Target, calmodulin from Hexamita inflata: MEFAEQMFRKFDKLGKNALTNQQALECLSALGSKFSEAEIQMLINTFDDNSNGILDFTEFKRLVHVMQEARVMNVESIMFYAADDDQNGYVDMDEFMAIMHKLKVPMPDDKLKQFAKKLGGEKVEITYDRFAAIVKTVKDLQKK

Starting binder: SLQEFLDVIFFAILIVETVLEEDEEDSELKKEIKKILRKLKKVFNRLEGANFGDDDEEEIEELKEELKELIAKLQKLVKELKDEKEEN

Structure prediction before any mutation:
Amino acid sequence: MEFAEQMFRKFDKLGKNALTNQQALECLSALGSKFSEAEIQMLINTFDDNSNGILDFTEFKRLVHVMQEARVMNVESIMFYAADDDQNGYVDMDEFMAIMHKLKVPMPDDKLKQFAKKLGGEKVEITYDRFAAIVKTVKDLQKK
Amino acid sequence: SLQEFLDVIFFAILIVETVLEEDEEDSELKKEIKKILRKLKKVFNRLEGANFGDDDEEEIEELKEELKELIAKLQKLVKELKDEKEEN
Repeated sequence: MEFAEQMFRKFDKLGKNALTNQQALECLSALGSKFSEAEIQMLINTFDDNSNGILDFTEFKRLVHVMQEARVMNVESIMFYAADDDQNGYVDMDEFMAIMHKLKVPMPDDKLKQFAKKLGGEKVEITYDRFAAIVKTVKDLQKK
Repeated sequence: SLQEFLDVIFFAILIVETVLEEDEEDSELKKEIKKILRKLKKVFNRLEGANFGDDDEEEIEELKEELKELIAKLQKLVKELKDEKEEN
């Protein structure tokens, strides 16, 4: 965390305690990320809670923390940890819907909700492995 | 794992259903897609609903291969449907 803060401060040239998407991309690449530029952009967009094109220090710390906690250093692991706000090991309906919308999955909301209940039951408690399989599938479809 | 595979198949079913619902034309191609989708759902339900033991691995793999074949047919037909619309 201390190293991540030092890197954030070096790239926060405006002194506004926030990075543009491009500054965040440069910062995360400098941290030695194995992710492609496209994957880093997906992660930045996911953690930009306000969808305002900038990543504040709180959002940046959360992203770095999740990247360090991911069981597998890949996009789906990071998105699972980002979606699991209370870190109880499950993704709920609201978190699932938010991620599917950010990924622009071509399904109406009623079908997405049906799917969420299929994955996590009536309480919608979606495990990492089941969530990751879907995110990987969506990622593979978008490469085409 | 088997459950993750089934989750991906179910996701694919919902995607194809969305494509069919957004396509208002009744074409012969749309009818063929619906036919293959019905077969896919039937095989999916059979695999999902079964209580297979360790001795059933060959049967599970046969059903998985049938699902993969049906998905491949659907992918081809859905692509043809989209290409047909772009020409019109």

Every structure and outcome here is a computed prediction, and none comes from a binding measurement.

## Design 1

Q: Binder Thr18 rests against target Pro108. What does T18E do?

A: It is predicted to impair binding. Glu18 touches target Met107 and Pro108 and forms a salt bridge with Lys111, but binder Glu17 loses its own bridge to that lysine. The new pair may merely displace the old.

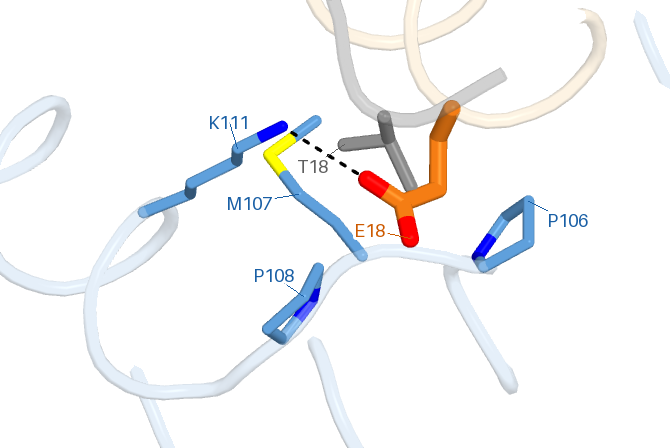
T18E near target Pro108 and Lys111, with the old side chain gray, the new one orange and target residues blue. In every panel, a dashed line is a polar contact in that particular model; only those that persist from model to model count as bonds in the text.

## Design 2

Q: Binder Glu4 touches target Asp129 and Ala133, Phe10 lies against target Phe115 and Lys118, and Glu21 pairs with target Lys111. How do E4S, F10P and E21K fare?

A: The design scores far below the start, with no reliable placement on the target. Proline may disrupt the binder's first helix, though its effect is not isolated.

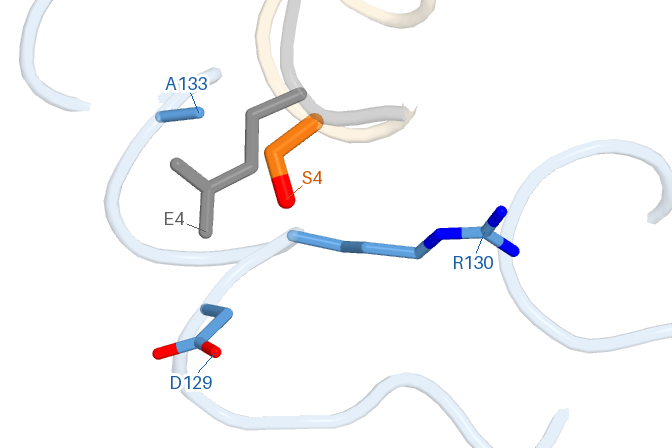
E4S beside target Asp129, Arg130 and Ala133.

## Design 3

Q: Binder Gln3 touches target Arg130, Thr18 meets target Pro108, and Phe11 sits among target Val105, Met107, Phe115, Ile134, Thr137 and Val138. What follows from Q3D, F11T and T18V?

A: Predicted binding is far worse, and the bound arrangement is uncertain. One plausible contributor is small, polar threonine underfilling a largely hydrophobic pocket.

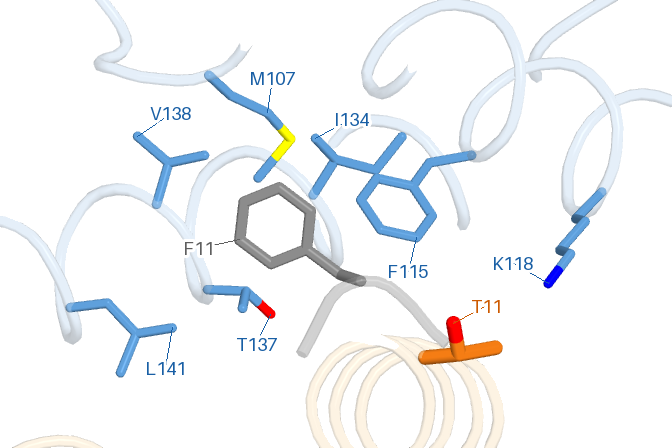
F11T among target Met107, Phe115 and Ile134.

## Design 4

Q: Beside the pocket-filling Phe11, binder Leu14 touches target Met107 and Phe115, while Glu17 pairs with target Lys111. What about F11M, L14V and E17L?

A: Together they are predicted to impair binding severely. No dependable complex emerges, perhaps because they reshape the hydrophobic face while removing a charge pair.

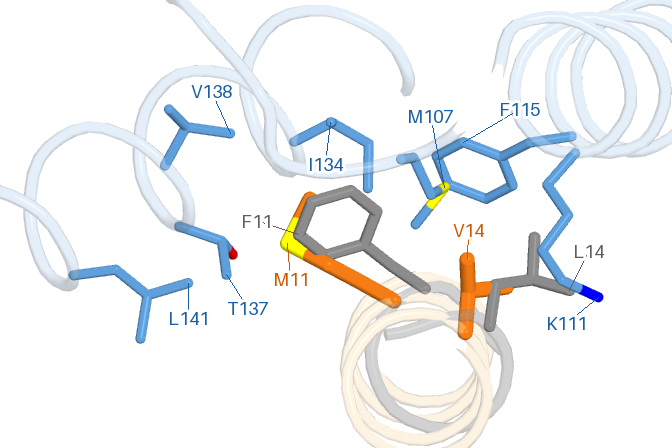
F11M and L14V laid onto the earlier pose, near target Met107 and Phe115.

## Design 5

Q: Binder Gln3 lies against target Arg130. What does Q3Y do alone?

A: It scores far below the start and cannot be placed reliably. The ring may be too bulky here, but there are no trustworthy contacts to confirm that.

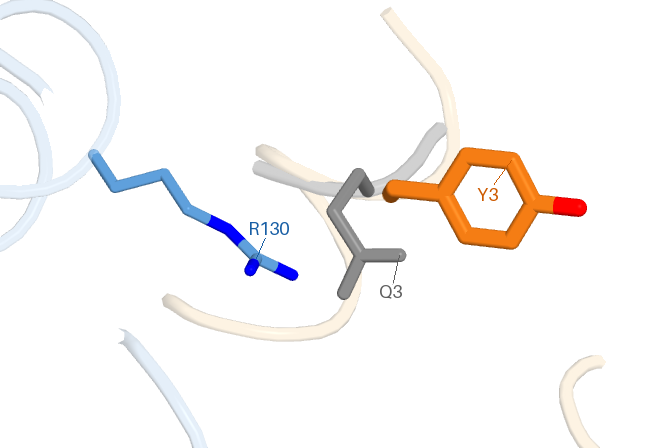
Q3Y beside target Arg130.

## Design 6

Q: Binder Gln3 meets target Arg130, Val8 grazes target Ala133, Ile134 and Thr137, and Glu21 pairs with target Lys111. How do Q3I, V8A and E21K compare?

A: The design is predicted to bind worse. Ile3 and Ala8 make only faint contact, and both binder salt bridges to target Lys111 disappear, possibly because Lys21 brings a like charge nearby.

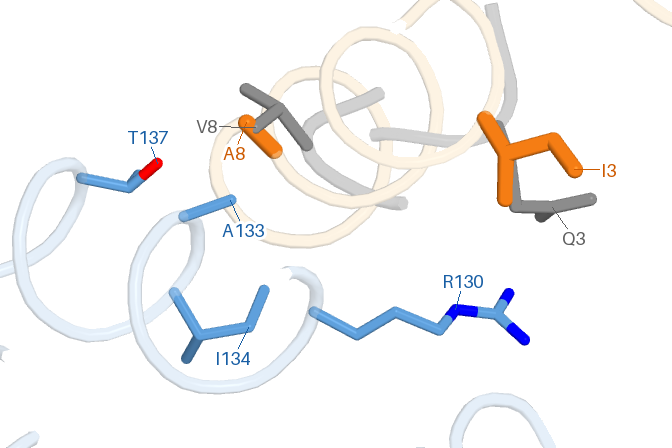
V8A and Q3I near target Arg130, Ala133 and Thr137.

## Design 7

Q: Binder Gln3 touches target Arg130, Ile15 touches target Pro106 and Met107, and Val43, in the second helix, has no stable target contact. What do Q3I, I15Y and V43L do?

A: They are predicted to improve binding, and this becomes the working design. Tyr15 lies against target Val105, Pro106 and Leu141 and hydrogen-bonds to Gln142, whereas Ile3 only brushes target Arg130 and Leu43 stays off the interface. Tyrosine plausibly suits this mixed nonpolar and polar patch, but no mutation can be credited alone.

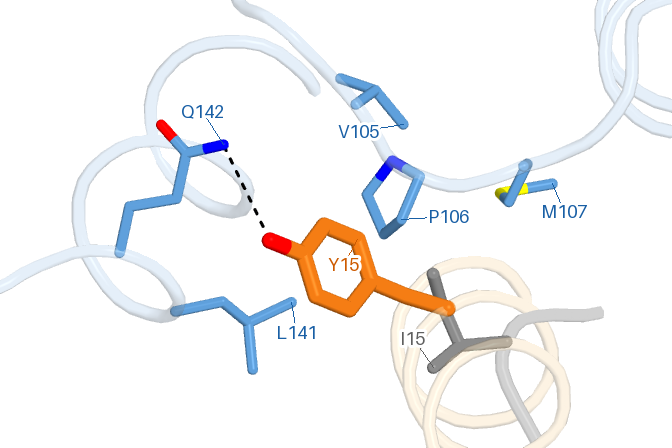
I15Y among target Val105, Pro106, Leu141 and Gln142.

## Design 8

Q: Binder Ile3 and Val16 lightly touch target Arg130 and Leu141, respectively, and Glu48 pairs with target Lys118. What comes of I3V, V16P and E48Y?

A: The result scores far below the working design, without a credible bound structure. A mid-helix proline and the removal of a salt bridge could both contribute.

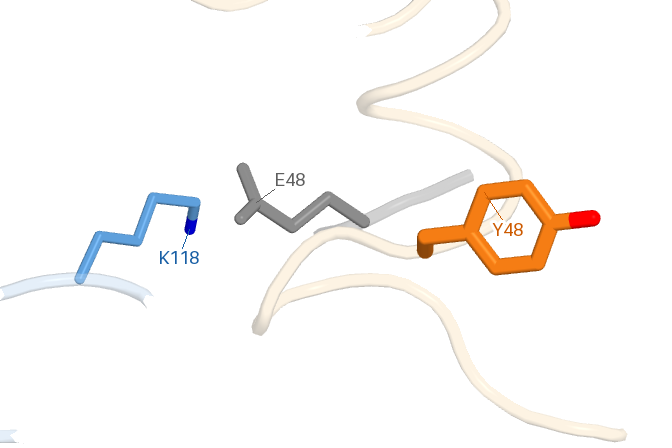
E48Y laid onto the earlier pose, beside target Lys118.

## Design 9

Q: Binder Ile3 brushes target Arg130, Phe11 fills the pocket, and Tyr15 spans target Val105, Pro106, Leu141 and Gln142. What about I3W, F11I and Y15S?

A: This design is predicted to bind far worse, and its placement is uncertain. Losing two interface rings is a likely cause, though bulky Trp3 may also matter.

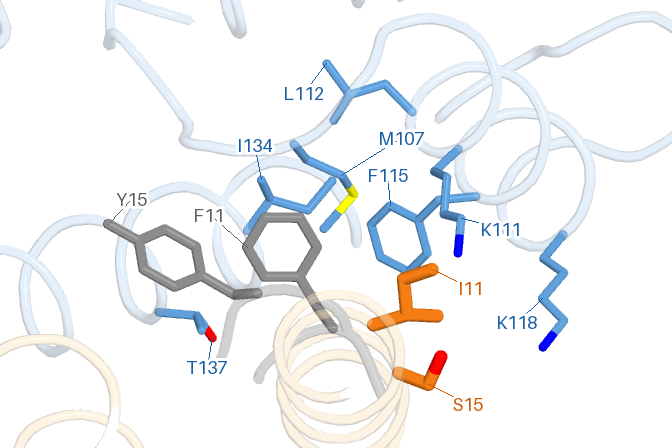
F11I and Y15S with target Met107, Phe115 and Ile134.

## Design 10

Q: Binder Lys35, in the second helix, makes no lasting target contact. Does K35R matter?

A: Predicted binding is essentially unchanged, and the mutation is not kept. Arg35 preserves the charge and also stays off the target, which probably explains the tie.

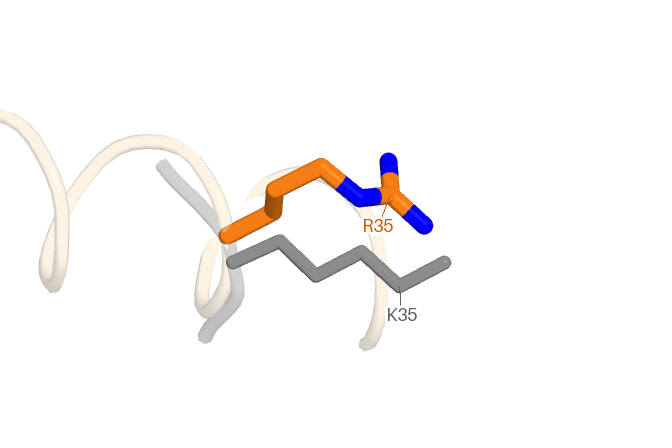
K35R, with no target residue close enough to draw.

## Design 11

Q: Binder Lys79, in the third helix, rests against target Lys144. What does K79R do?

A: It scores about level with the working design, so Lys79 stays. Arg79 touches target Lys143 as well, but extra contact between positive side chains seems to add little.

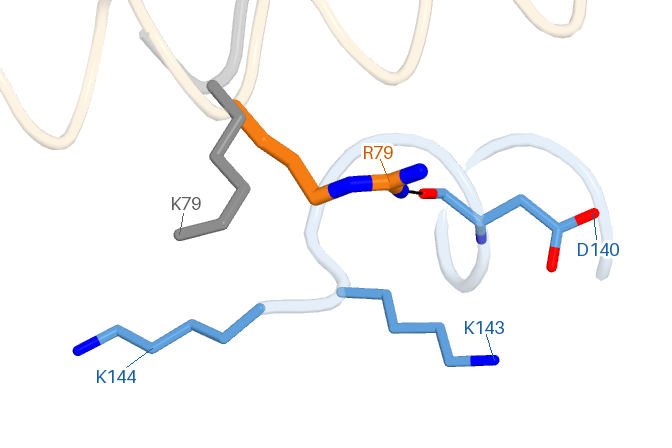
K79R near target Asp140, Lys143 and Lys144.

## Design 12

Q: Binder Phe11 contacts target Met107, Phe115, Ile134, Thr137 and Val138. What happens with F11V alone?

A: It is predicted to impair binding greatly, leaving no well-defined complex. Valine is nonpolar but much smaller, suggesting that the pocket needs size and shape as well as hydrophobicity.

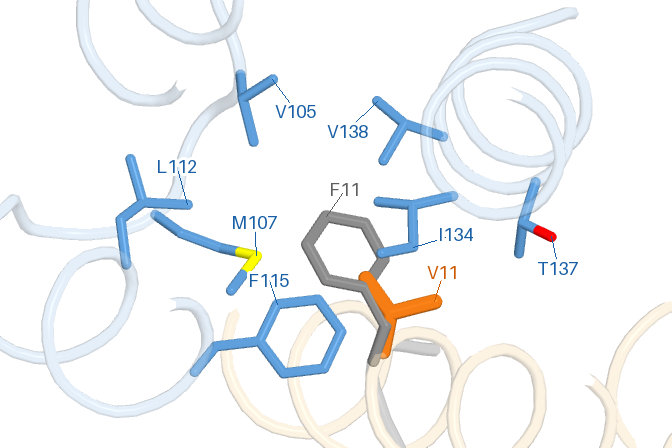
F11V among target Met107, Phe115, Ile134 and Val138.

## Design 13

Q: Binder Ile3 grazes target Arg130, Asp7 pairs with that arginine and touches target Leu119, and Glu21 pairs with target Lys111. How do I3L, D7E and E21M fare?

A: The design scores far below the working design. Leu3 and Glu7 keep their predecessors' contacts, while Met21 loses the salt bridge and binder Glu4 stops packing against target Asp129. These modest changes do not explain so large a drop.

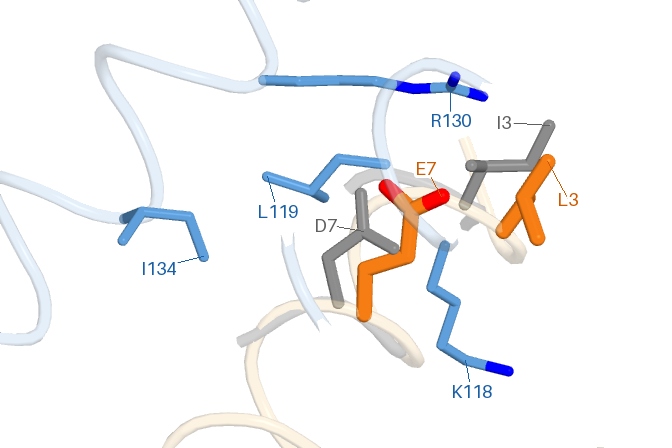
D7E and I3L near target Leu119 and Arg130.

## Design 14

Q: Binder Gln75, in the third helix, just reaches target Asp140 and Leu141. What does Q75E do?

A: Predicted binding stays about the same, and Gln75 is retained. Glu75 sits near the like charge of target Asp140, perhaps tolerated because water screens this peripheral site.

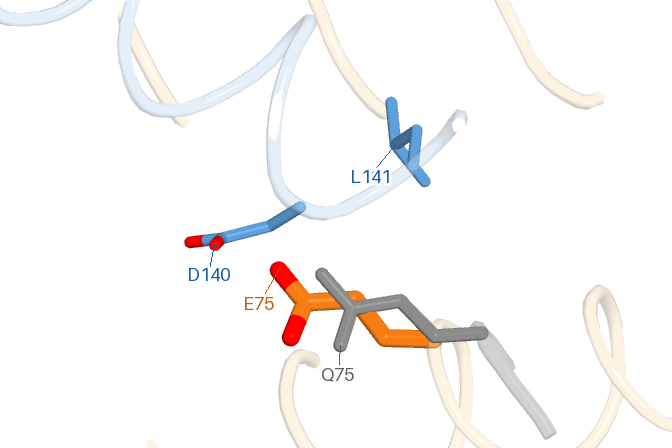
Q75E beside target Asp140 and Leu141.

## Design 15

Q: Binder Phe11 occupies the pocket around target Met107, Phe115 and Ile134. How does F11H compare?

A: It is predicted to bind far worse, with no reliable docking arrangement. Histidine keeps a ring, but a smaller, polar one that probably suits these nonpolar walls poorly.

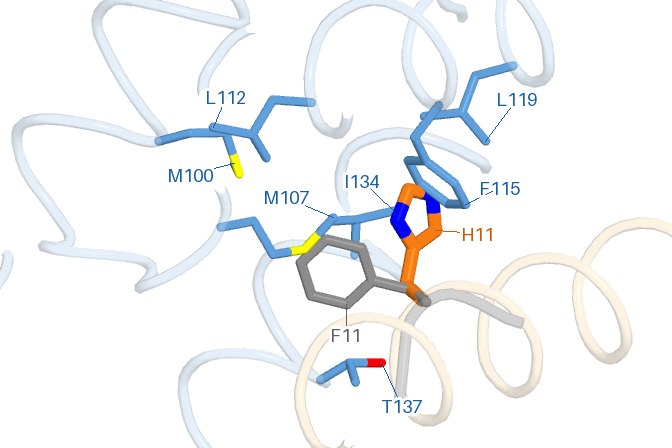
F11H laid onto the earlier pose, among target Met107, Phe115 and Ile134.

## Design 16

Q: Binder Phe10 lies against target Phe115 and Lys118. What does F10E do?

A: It scores above the working design and is carried forward. Glu10 keeps both contacts and adds a salt bridge to target Lys118, the likely source of the gain. Binder Ile3 also settles against target Arg130, and Phe11 reaches target Met100.

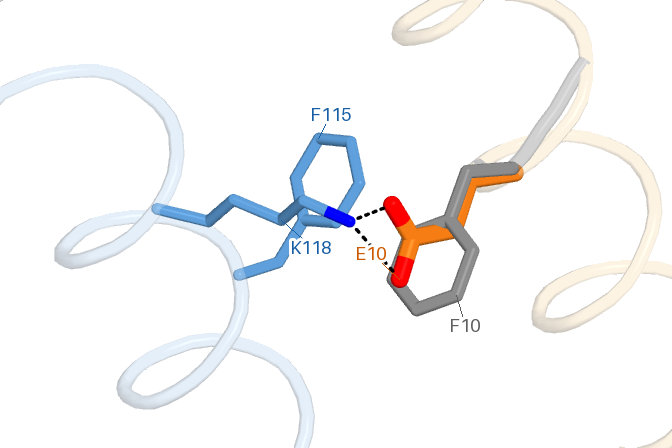
F10E beside target Phe115 and Lys118.

## Design 17

Q: Binder Glu10 touches target Phe115 and pairs with Lys118. What about E10Q?

A: The two designs score about equally, and Glu10 stays. Gln10 keeps the packing and hydrogen-bonds to target Lys118, suggesting that a polar partner suffices without a full charge.

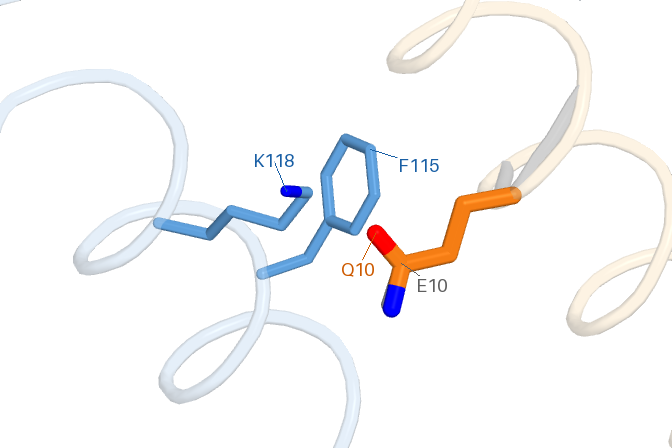
E10Q beside target Phe115 and Lys118.

## Design 18

Q: Binder Glu10 pairs with target Lys118, Phe11 fills the pocket, and Lys82 hydrogen-bonds to the backbone of target Leu141. What follows from E10I, F11I and K82T?

A: They are predicted to impair binding sharply. Ile11 misses target Met100, Met107 and Val138, both salt bridges to target Lys118 vanish, and Thr82 loses the backbone bond. An underfilled pocket would fit the F11V result, though all three mutations may contribute.

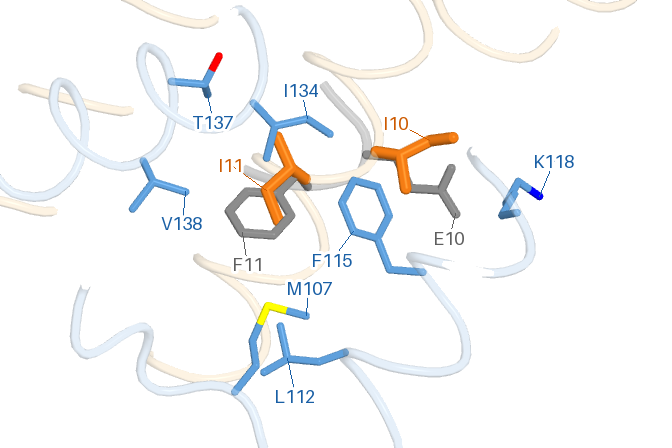
F11I and E10I near target Met107, Phe115 and Lys118.

## Design 19

Q: Binder Glu21 and Glu22 now skim target Lys111 and Pro106, respectively, and Lys82 bonds to the backbone of target Leu141. What do E21R, E22R and K82Y do?

A: Predicted binding hardly moves, and none is kept. Arg21 has no stable target contact, Arg22 rests on target Pro106 and hydrogen-bonds to its backbone, and Tyr82 only brushes target Leu141. Gains and losses may cancel.

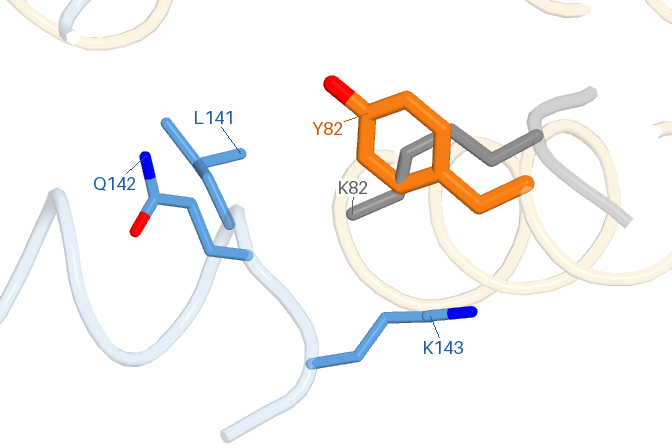
K82Y near target Leu141, Gln142 and Lys143.

## What the predictions favor

The best design overall is design 16, carrying Q3I, F10E, I15Y and V43L: SLIEFLDVIEFAILYVETVLEEDEEDSELKKEIKKILRKLKKLFNRLEGANFGDDDEEEIEELKEELKELIAKLQKLVKELKDEKEEN

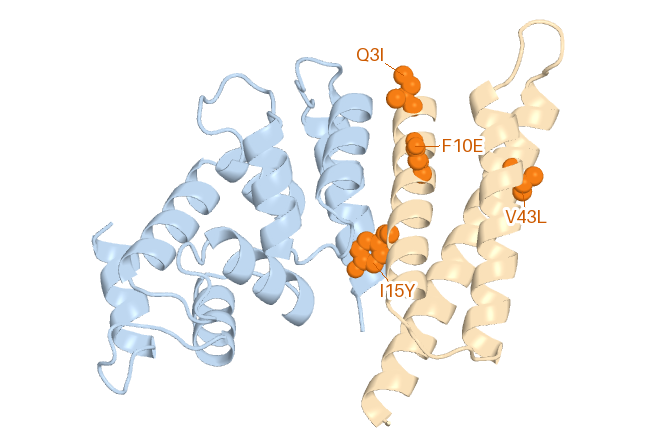
The final complex, with the target pale blue, the binder pale orange and side chains changed from the start as orange spheres.

The predictions favor an interface carried by the binder's first helix, with Phe11 filling the hydrophobic pocket around target Met107, Phe115 and Ile134. Binder position 10 does best with a polar partner for target Lys118, either glutamate or glutamine. Binder Tyr15 offers a ring for packing and a hydrogen bond to target Gln142, although its predicted benefit appears only alongside other mutations.

Around this core, the best design keeps binder Asp7 and Glu48 paired with target Arg130 and Lys118, respectively. Conservative mutations at binder positions 35, 75 and 79 make little predicted difference. The predictions argue against smaller or polar residues at binder position 11 and tyrosine at position 3. Less directly, they also discourage proline in the first helix and lysine at position 21, each tried only in combination.